# Side-chain swaps in a minibinder against an AlpA family regulator

The target is an AlpA family transcriptional regulator from Comamonadaceae, possibly a single domain of it, and the binder is a 75-residue minibinder. All structures and binding outcomes here are computed, and none has been measured.

Target sequence: MQVVHQSRPVVPRDRLIRLPDVESATGCKKSTIYQMIASKSFPAPIRLSARHVAWSESAVLQWVQDRIAAASATGAEVQQ

Starting binder: SPEADARAIAFVLPTLRVFLEQALQVPPKSEEDVEEVLAEAREILEEFAEEDRAVAEKFDEIWEEAKRIFEELRQ

Backbone model:
Amino acid sequence: MQVVHQSRPVVPRDRLIRLPDVESATGCKKSTIYQMIASKSFPAPIRLSARHVAWSESAVLQWVQDRIAAASATGAEVQQ
Amino acid sequence: SPEADARAIAFVLPTLRVFLEQALQVPPKSEEDVEEVLAEAREILEEFAEEDRAVAEKFDEIWEEAKRIFEELRQ
Repeated sequence: MQVVHQSRPVVPRDRLIRLPDVESATGCKKSTIYQMIASKSFPAPIRLSARHVAWSESAVLQWVQDRIAAASATGAEVQQ
Repeated sequence: SPEADARAIAFVLPTLRVFLEQALQVPPKSEEDVEEVLAEAREILEEFAEEDRAVAEKFDEIWEEAKRIFEELRQ
């Protein structure tokens, strides 16, 4: 029987994004981003080449969602 | 206060070190590349200084130390 369909899960597509896109996605300045990397509270960059680093878009967006969730929990706690 | 000033500097220098470490994973090959790394490190320091008076007051001291870290990392 031939392989009817490769039933492998579709690997979610990710993108590598550069610092301007990270700043745009997070609303954080470059200084803040590197401060958070230094304190281990933001995803570390991935080196692409001698002069270029990038970030996983999904890792950055997950960080954003975690921050939104944390803010909502704090607000909900106060309102309750 | 002197304690608040020391803490502001303590956050800024580790941040600049992390940036410099990332930039130097492949050593710069030209004076132009070196100047670009330093210019970006200085922009990071300028952003901190815009938001933190203690950093602005100690700007030159912090910058000289960042340059010393950069040279140390290049070796």

The target's site has a basic patch at Lys29 and Lys30, a helical face running from Ser31 through Tyr34 to Ala38, and a strand and loop carrying Arg47, Ala50 and Arg51. Binder helix 1 lies across the helical face and reaches Arg47, while helix 2 stretches from Arg51 to the lysines. Each round starts from the reference, meaning the best design so far.

## Round 1: D33W+E40Y+E47T

The D33W+E40Y+E47T variant is predicted to engage the target about as strongly as the reference, which stays in place. The binder trades salt bridges to target Arg51 and Lys30 for packing, with Trp33 on Ala50 and Tyr40 on Arg51 and Val53. Its Thr47 rests on target Lys30, Ser31 and Tyr34 without the glutamate's hydrogen bonds. The pose shifts, and new packing may offset the lost polar contacts.

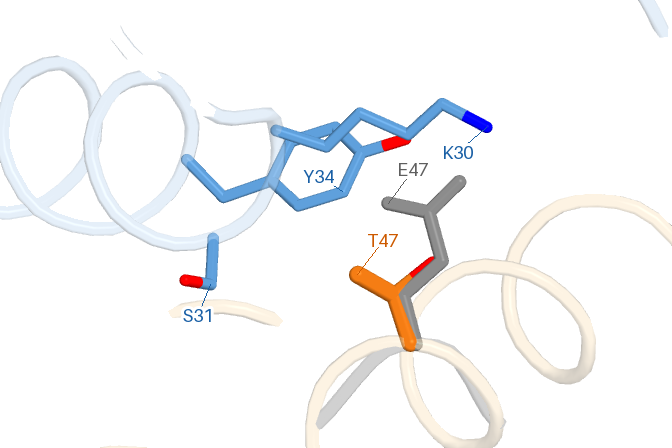
E47T near Lys30, Ser31 and Tyr34, with the old binder laid onto the new pose, the old side chain gray, the new one orange and target residues blue. Only one of the repeated predictions is pictured each time, with dashes for its possible hydrogen bonds; the text goes by what most predictions agree on, which may be fewer bonds.

## Round 2: T15Y+D33Y+F48Q

Carrying T15Y+D33Y+F48Q, the binder is expected to bind far worse than the reference. It cannot be placed reliably, so its new contacts are unknown. In the reference, binder Thr15 and Phe48 together cover target Ser31, Tyr34 and Gln35, and Asp33 pairs with target Arg51. Disturbing both regions at once may be too much.

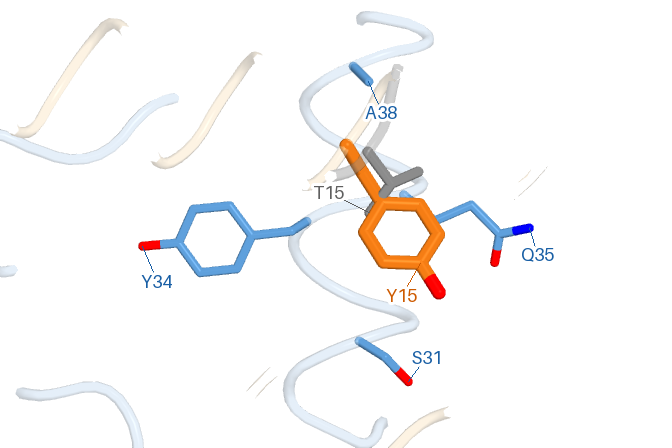
T15Y with target Ser31, Tyr34, Gln35 and Ala38.

## Round 3: E47S

E47S is predicted to leave the binder about as able to bind as before, and it is not kept. Binder Glu47 hydrogen-bonds to the backbone of target Lys30 and Ser31 and to the Ser31 side chain, but sits near the target's acidic Glu23. Serine keeps the bonds to Ser31, and relief from charge repulsion may balance the contacts it loses.

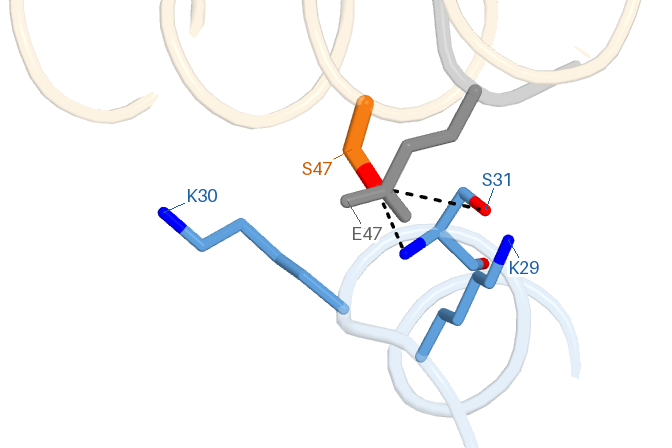
E47S with target Lys29, Lys30 and Ser31.

## Round 4: I44V

Adding I44V is expected to make binding weaker. Valine still lies against target Lys30 and Ser31, but binder Glu40 loses its salt bridge to Lys30 and Glu47 its packing against Lys29. Being one carbon shorter, valine probably fills this spot less snugly.

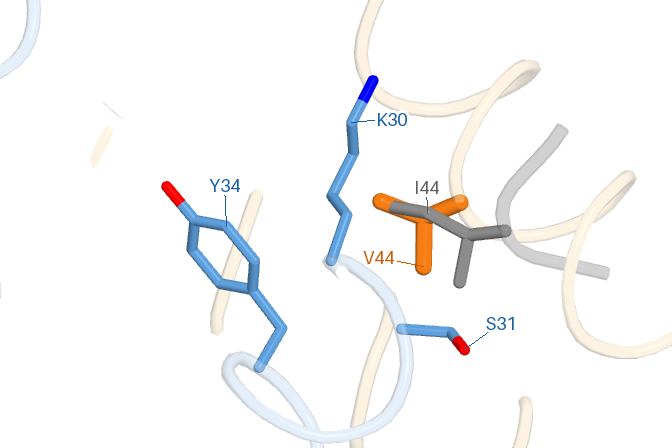
I44V with target Lys30, Ser31 and Tyr34.

## Round 5: V18N+A23Q+F48E

As modelled, the V18N+A23Q+F48E variant engages the target less strongly than the reference. Binder Asn18 keeps the valine's contact with target Ala38 but loses Ile37. Glu48 only grazes target Ser31, where phenylalanine covered Ser31 and Gln35, and binder position 23 stays peripheral. Lost nonpolar packing is a likely cause, though the swaps cannot be separated.

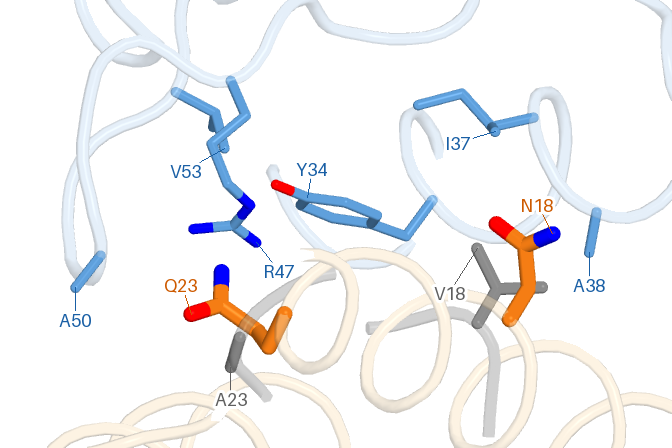
V18N and A23Q with target Tyr34, Ile37, Ala38, Arg47, Ala50 and Val53.

## Round 6: P14Y+V18M+L24Y

With P14Y+V18M+L24Y, the binder is predicted to bind worse than the reference. Binder Tyr14 settles on target Ala38, which proline only brushed, and Met18 adds target Tyr34 to the valine's contacts. Position 24 stays off the target. Binder Glu40 loses its salt bridge to Lys30, but otherwise the contacts do not explain the decline.

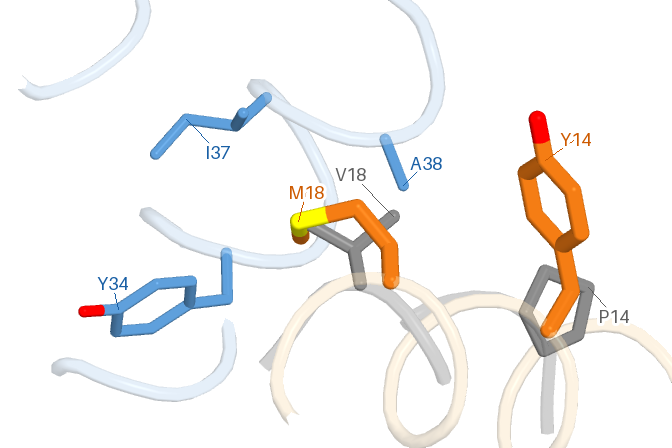
V18M and P14Y with target Tyr34, Ile37 and Ala38.

## Round 7: P14R+E36A+V37I

P14R+E36A+V37I is computed to leave the binder better able to bind, and this variant becomes the reference. Binder Ala36 packs against target Arg51, where glutamate had no lasting contact. Arg14, like the proline, only skims target Ala38, and Ile37 comes just within reach of target Ala50. A small side chain at 36 may let helix 2 approach the target loop, but no swap is tested alone.

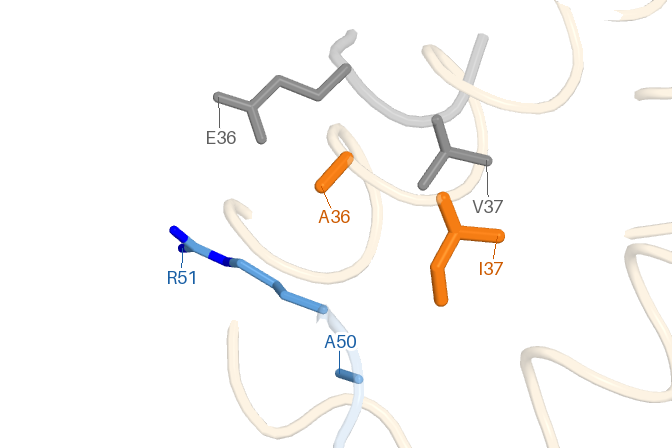
E36A and V37I with target Ala50 and Arg51.

## Round 8: A23V+V26N+F48W

Adding A23V+V26N+F48W is predicted to make binding far weaker. No dependable complex emerges. In the reference, binder Ala23 grazes target Arg47, Val26 rests on Arg47 and Ser49, and Phe48 covers Ser31 and Gln35. Polarity at 26 or extra bulk at 23 or 48 could each spoil that fit.

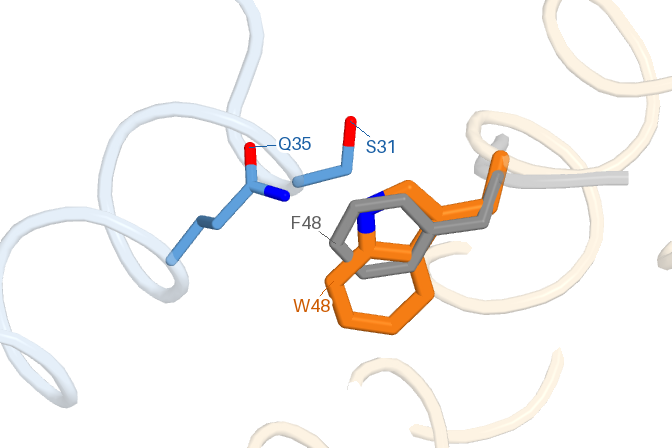
F48W with target Ser31 and Gln35.

## Round 9: I37H

The I37H variant is predicted to engage the target more strongly than the reference, and it is carried forward. Where isoleucine hardly reached target Ala50, histidine hydrogen-bonds to its backbone. Binder Gln22 also gains a backbone hydrogen bond to target Arg47, and Glu40 gains packing against Lys30. Giving the exposed loop backbone a polar partner plausibly helps seat the whole binder.

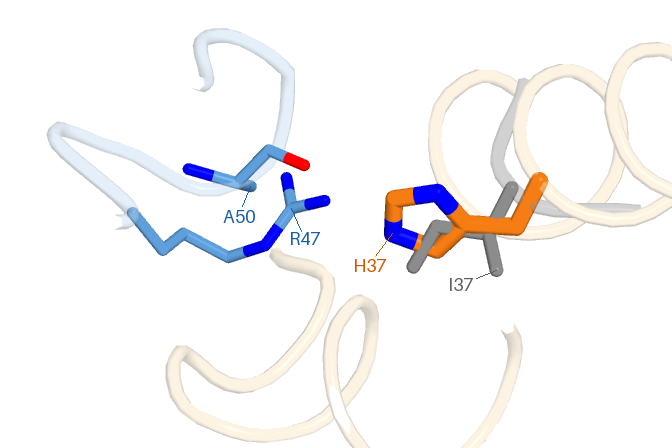
I37H with target Arg47 and Ala50.

## Round 10: E32W+E47W+E51Y

Carrying E32W+E47W+E51Y, the binder is expected to bind far worse than the reference. Its position on the target is uncertain. Before the swaps, binder Glu32 makes a backbone hydrogen bond to target Arg51, Glu47 bonds to Lys30 and Ser31, and Glu51 pairs with Lys29. Large aromatics probably match this basic, polar surface less well than the acids do.

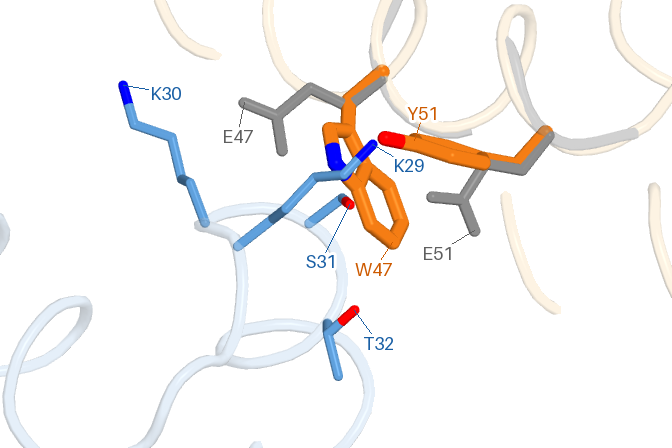
E47W and E51Y laid onto the earlier pose, with target Lys29, Lys30, Ser31 and Thr32.

## Round 11: T15Y

T15Y is predicted to leave the binder far less able to bind. Binder Thr15 sits against target Tyr34 and Gln35, and with tyrosine there no convincing pose is found. The ring is probably too large for the space between the helices. This swap could also account for round 2, although that round used an earlier reference.

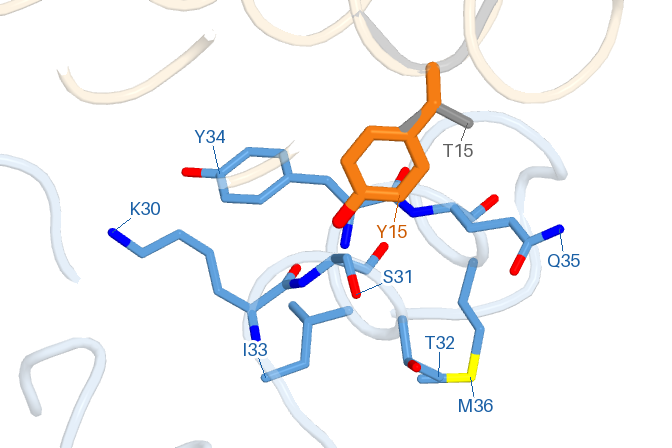
T15Y laid onto the earlier pose, with target residues Lys30 through Met36.

## Round 12: R14Q+F19M+E40H

Adding R14Q+F19M+E40H is expected to make binding much weaker. Binder His40 gives up the glutamate's salt bridge to target Lys30 and hydrogen-bonds to Tyr34 instead. Met19 takes over the phenylalanine's contact with Tyr34, and position 14 remains marginal. Contacts with target Lys29, Arg47 and Arg51 are lost elsewhere, suggesting that the new bond cannot make up for a generally looser fit.

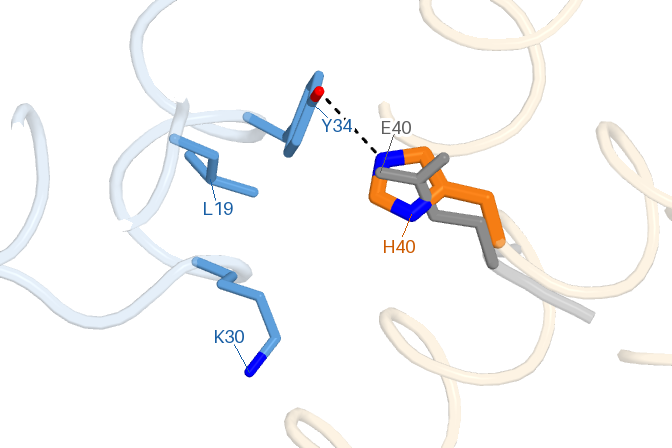
E40H with target Leu19, Lys30 and Tyr34.

## Round 13: E43W

As modelled, the E43W variant engages the target far less strongly than the reference. Tryptophan lies against target Lys30 but cannot replace the glutamate's salt bridge. Farther away, binder Gln22 and Ala36 lose contacts with target Arg47 and Arg51. Since the same bridge disappears in round 1 at no net cost, bulk may matter here as well as charge.

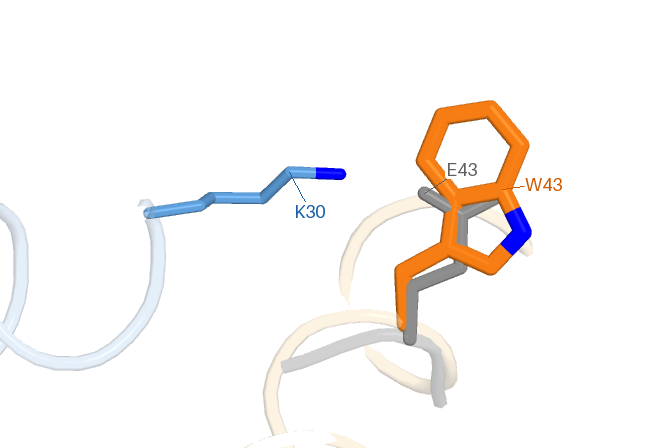
E43W with target Lys30.

## Round 14: R14V+F19I+Q22D

With R14V+F19I+Q22D, the binder is predicted to bind worse than the reference. Binder Asp22 forms a salt bridge with target Arg47 but lacks the glutamine's packing on Pro45 and Arg47. Ile19 still meets target Tyr34, and Val14 falls out of contact. Binder Glu40 and Glu50 lose their bridges to the target lysines, so the losses seem to outweigh the new charge pair.

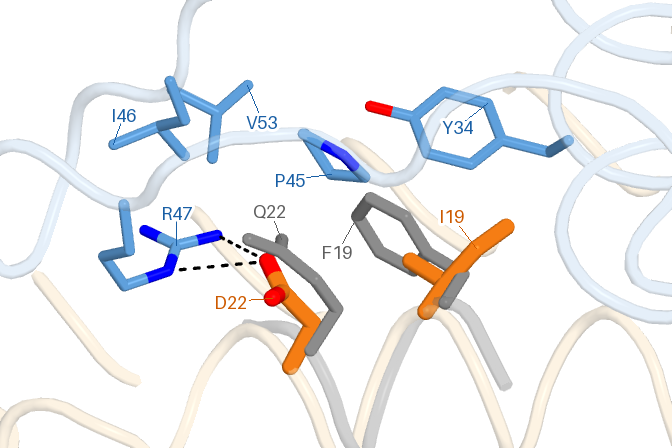
Q22D and F19I with target Tyr34, Pro45, Ile46, Arg47 and Val53.

## Round 15: E47W

E47W is computed to leave the binder much less able to bind. Tryptophan packs against target Leu19, Lys30 and Tyr34, abandoning the hydrogen bonds to Lys30 and Ser31. The pose shifts, and binder Gln22 loses contacts with target Pro45 and Arg47. Because serine is tolerated at 47, size is a likelier problem than lost charge.

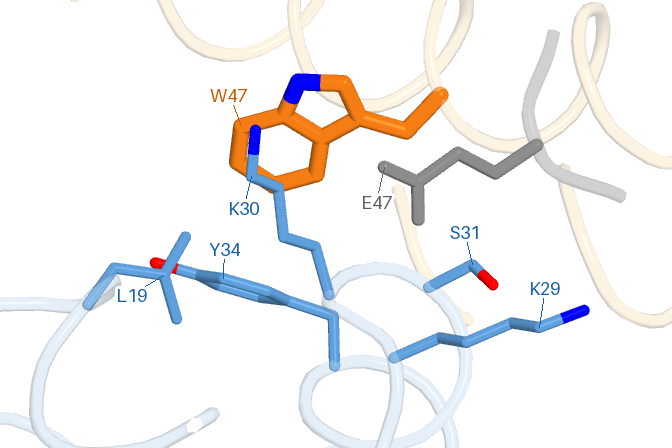
E47W with target Leu19, Lys29, Lys30, Ser31 and Tyr34.

## Round 16: F19M+A23Y+V26Q

Adding F19M+A23Y+V26Q is predicted to make binding far weaker. Binder Val26 fits against target Arg47, Ser49 and Ala50, whereas glutamine keeps only Arg47. Met19 stays on target Tyr34, and Tyr23, like alanine, just brushes Arg47. Binder Gln22 and Ala36 also lose contacts. F19M is shared with round 12, which makes it a suspect without isolating it.

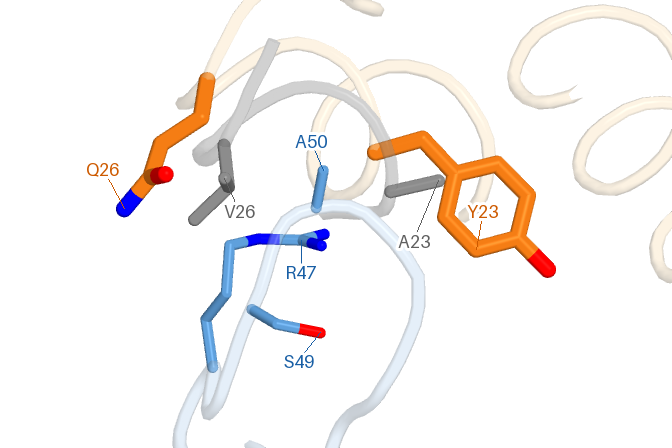
V26Q and A23Y with target Arg47, Ser49 and Ala50.

## Round 17: V26W+D33Q+F48S

The V26W+D33Q+F48S variant is expected to engage the target far less strongly than the reference. Binder Trp26 adds target Leu48 to the valine's contacts. However, Gln33 loses the salt bridge to target Arg51, and Ser48 scarcely reaches the Ser31 and Gln35 surface that phenylalanine covered. Binder Gln22 and Ala36 shed contacts too, so the larger loop residue apparently cannot compensate and may itself interfere.

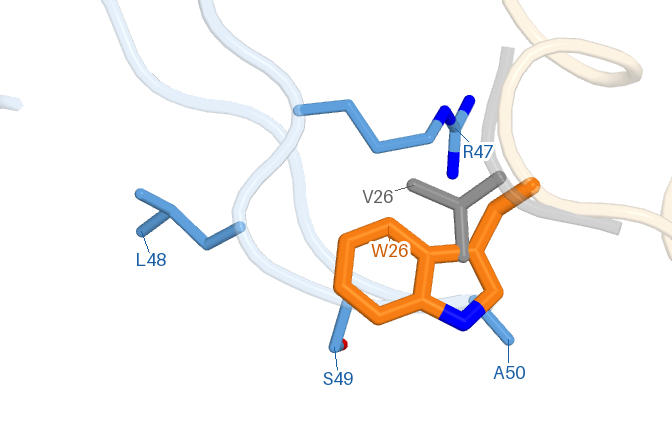
V26W with target Arg47, Leu48, Ser49 and Ala50.

## Round 18: H37Y

Carrying H37Y, the binder is predicted to bind worse than the reference. Tyrosine rests on target Ala50 without the histidine's bond to its backbone, and binder Gln22 loses contacts with target Pro45 and Arg47. Together with round 9, this suggests that the hydrogen bond is worth more here than packing alone.

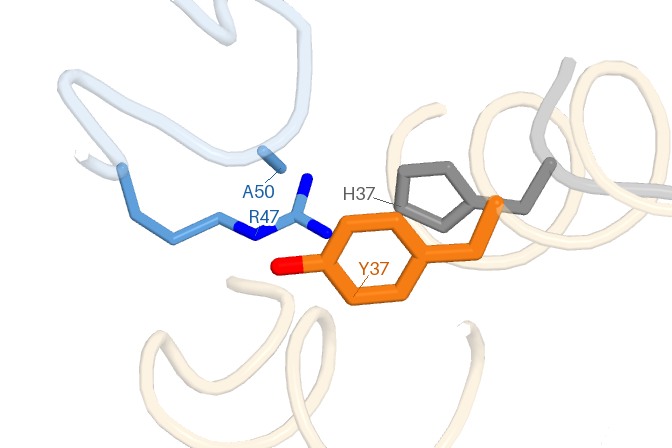
H37Y with target Arg47 and Ala50.

## Round 19: F19E+I44Y+F48Y

F19E+I44Y+F48Y is expected to leave the binder far less able to bind. The variant has no reliable placement. In the reference, binder Phe19, Ile44 and Phe48 form a nonpolar patch over target Lys30, Ser31, Tyr34 and Gln35. Burying a charge and larger, hydroxyl-bearing side chains there is probably costly.

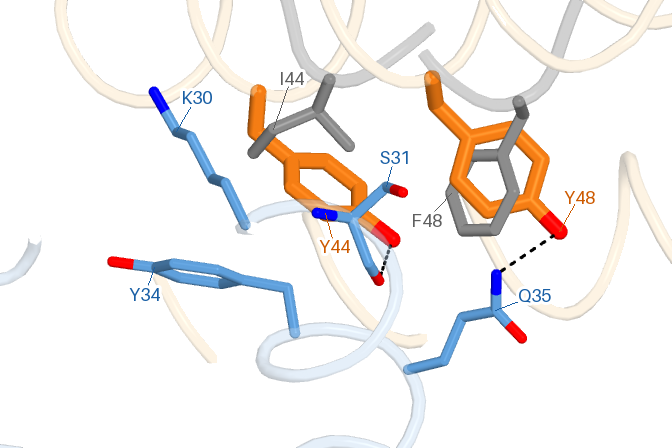
I44Y and F48Y with target Lys30, Ser31, Tyr34 and Gln35.

## Final design: P14R+E36A+V37H

The best design is the round 9 variant, which keeps P14R+E36A from round 7 and has histidine at position 37. It is predicted to bind far better than the start, with a confidently modelled interface.

Final binder: SPEADARAIAFVLRTLRVFLEQALQVPPKSEEDVEAHLAEAREILEEFAEEDRAVAEKFDEIWEEAKRIFEELRQ

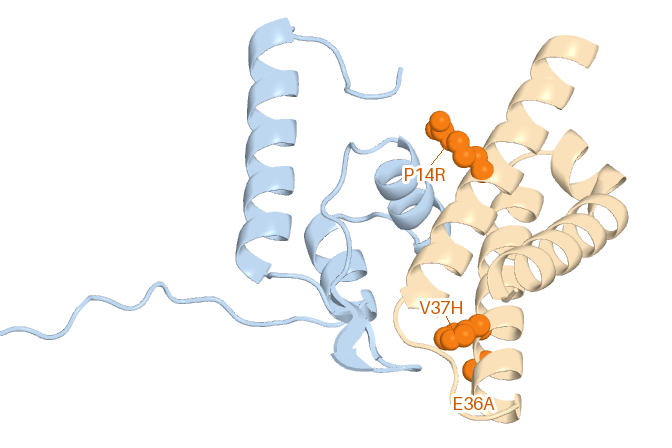
The final complex, with the target pale blue, the binder pale orange and side chains that differ from the start as orange spheres.

## What this target wants from a binder

On the target's helical face, the predictions favor close, mostly nonpolar packing from binder Thr15, Val18, Phe19, Ile44 and Phe48. Single swaps support a small residue at 15 and isoleucine over valine at 44. Evidence for the others comes only from combined swaps.

Along the target's strand and loop, they favor binder His37 bonding to the Ala50 backbone, Gln22 and a compact Val26 against Arg47, and a small Ala36 and acidic Asp33 beside Arg51. Of these, only position 37 is tested alone.

Facing target Lys29 and Lys30, the favored design keeps glutamates at binder positions 40, 43, 50 and 51. Position 47 accepts glutamate or serine, both of which hydrogen-bond to target Ser31.

The predictions argue against large aromatics at binder positions 15, 43 and 47, and against making the nonpolar patch polar. They also disfavor giving up the hydrogen bond at 37 for packing alone.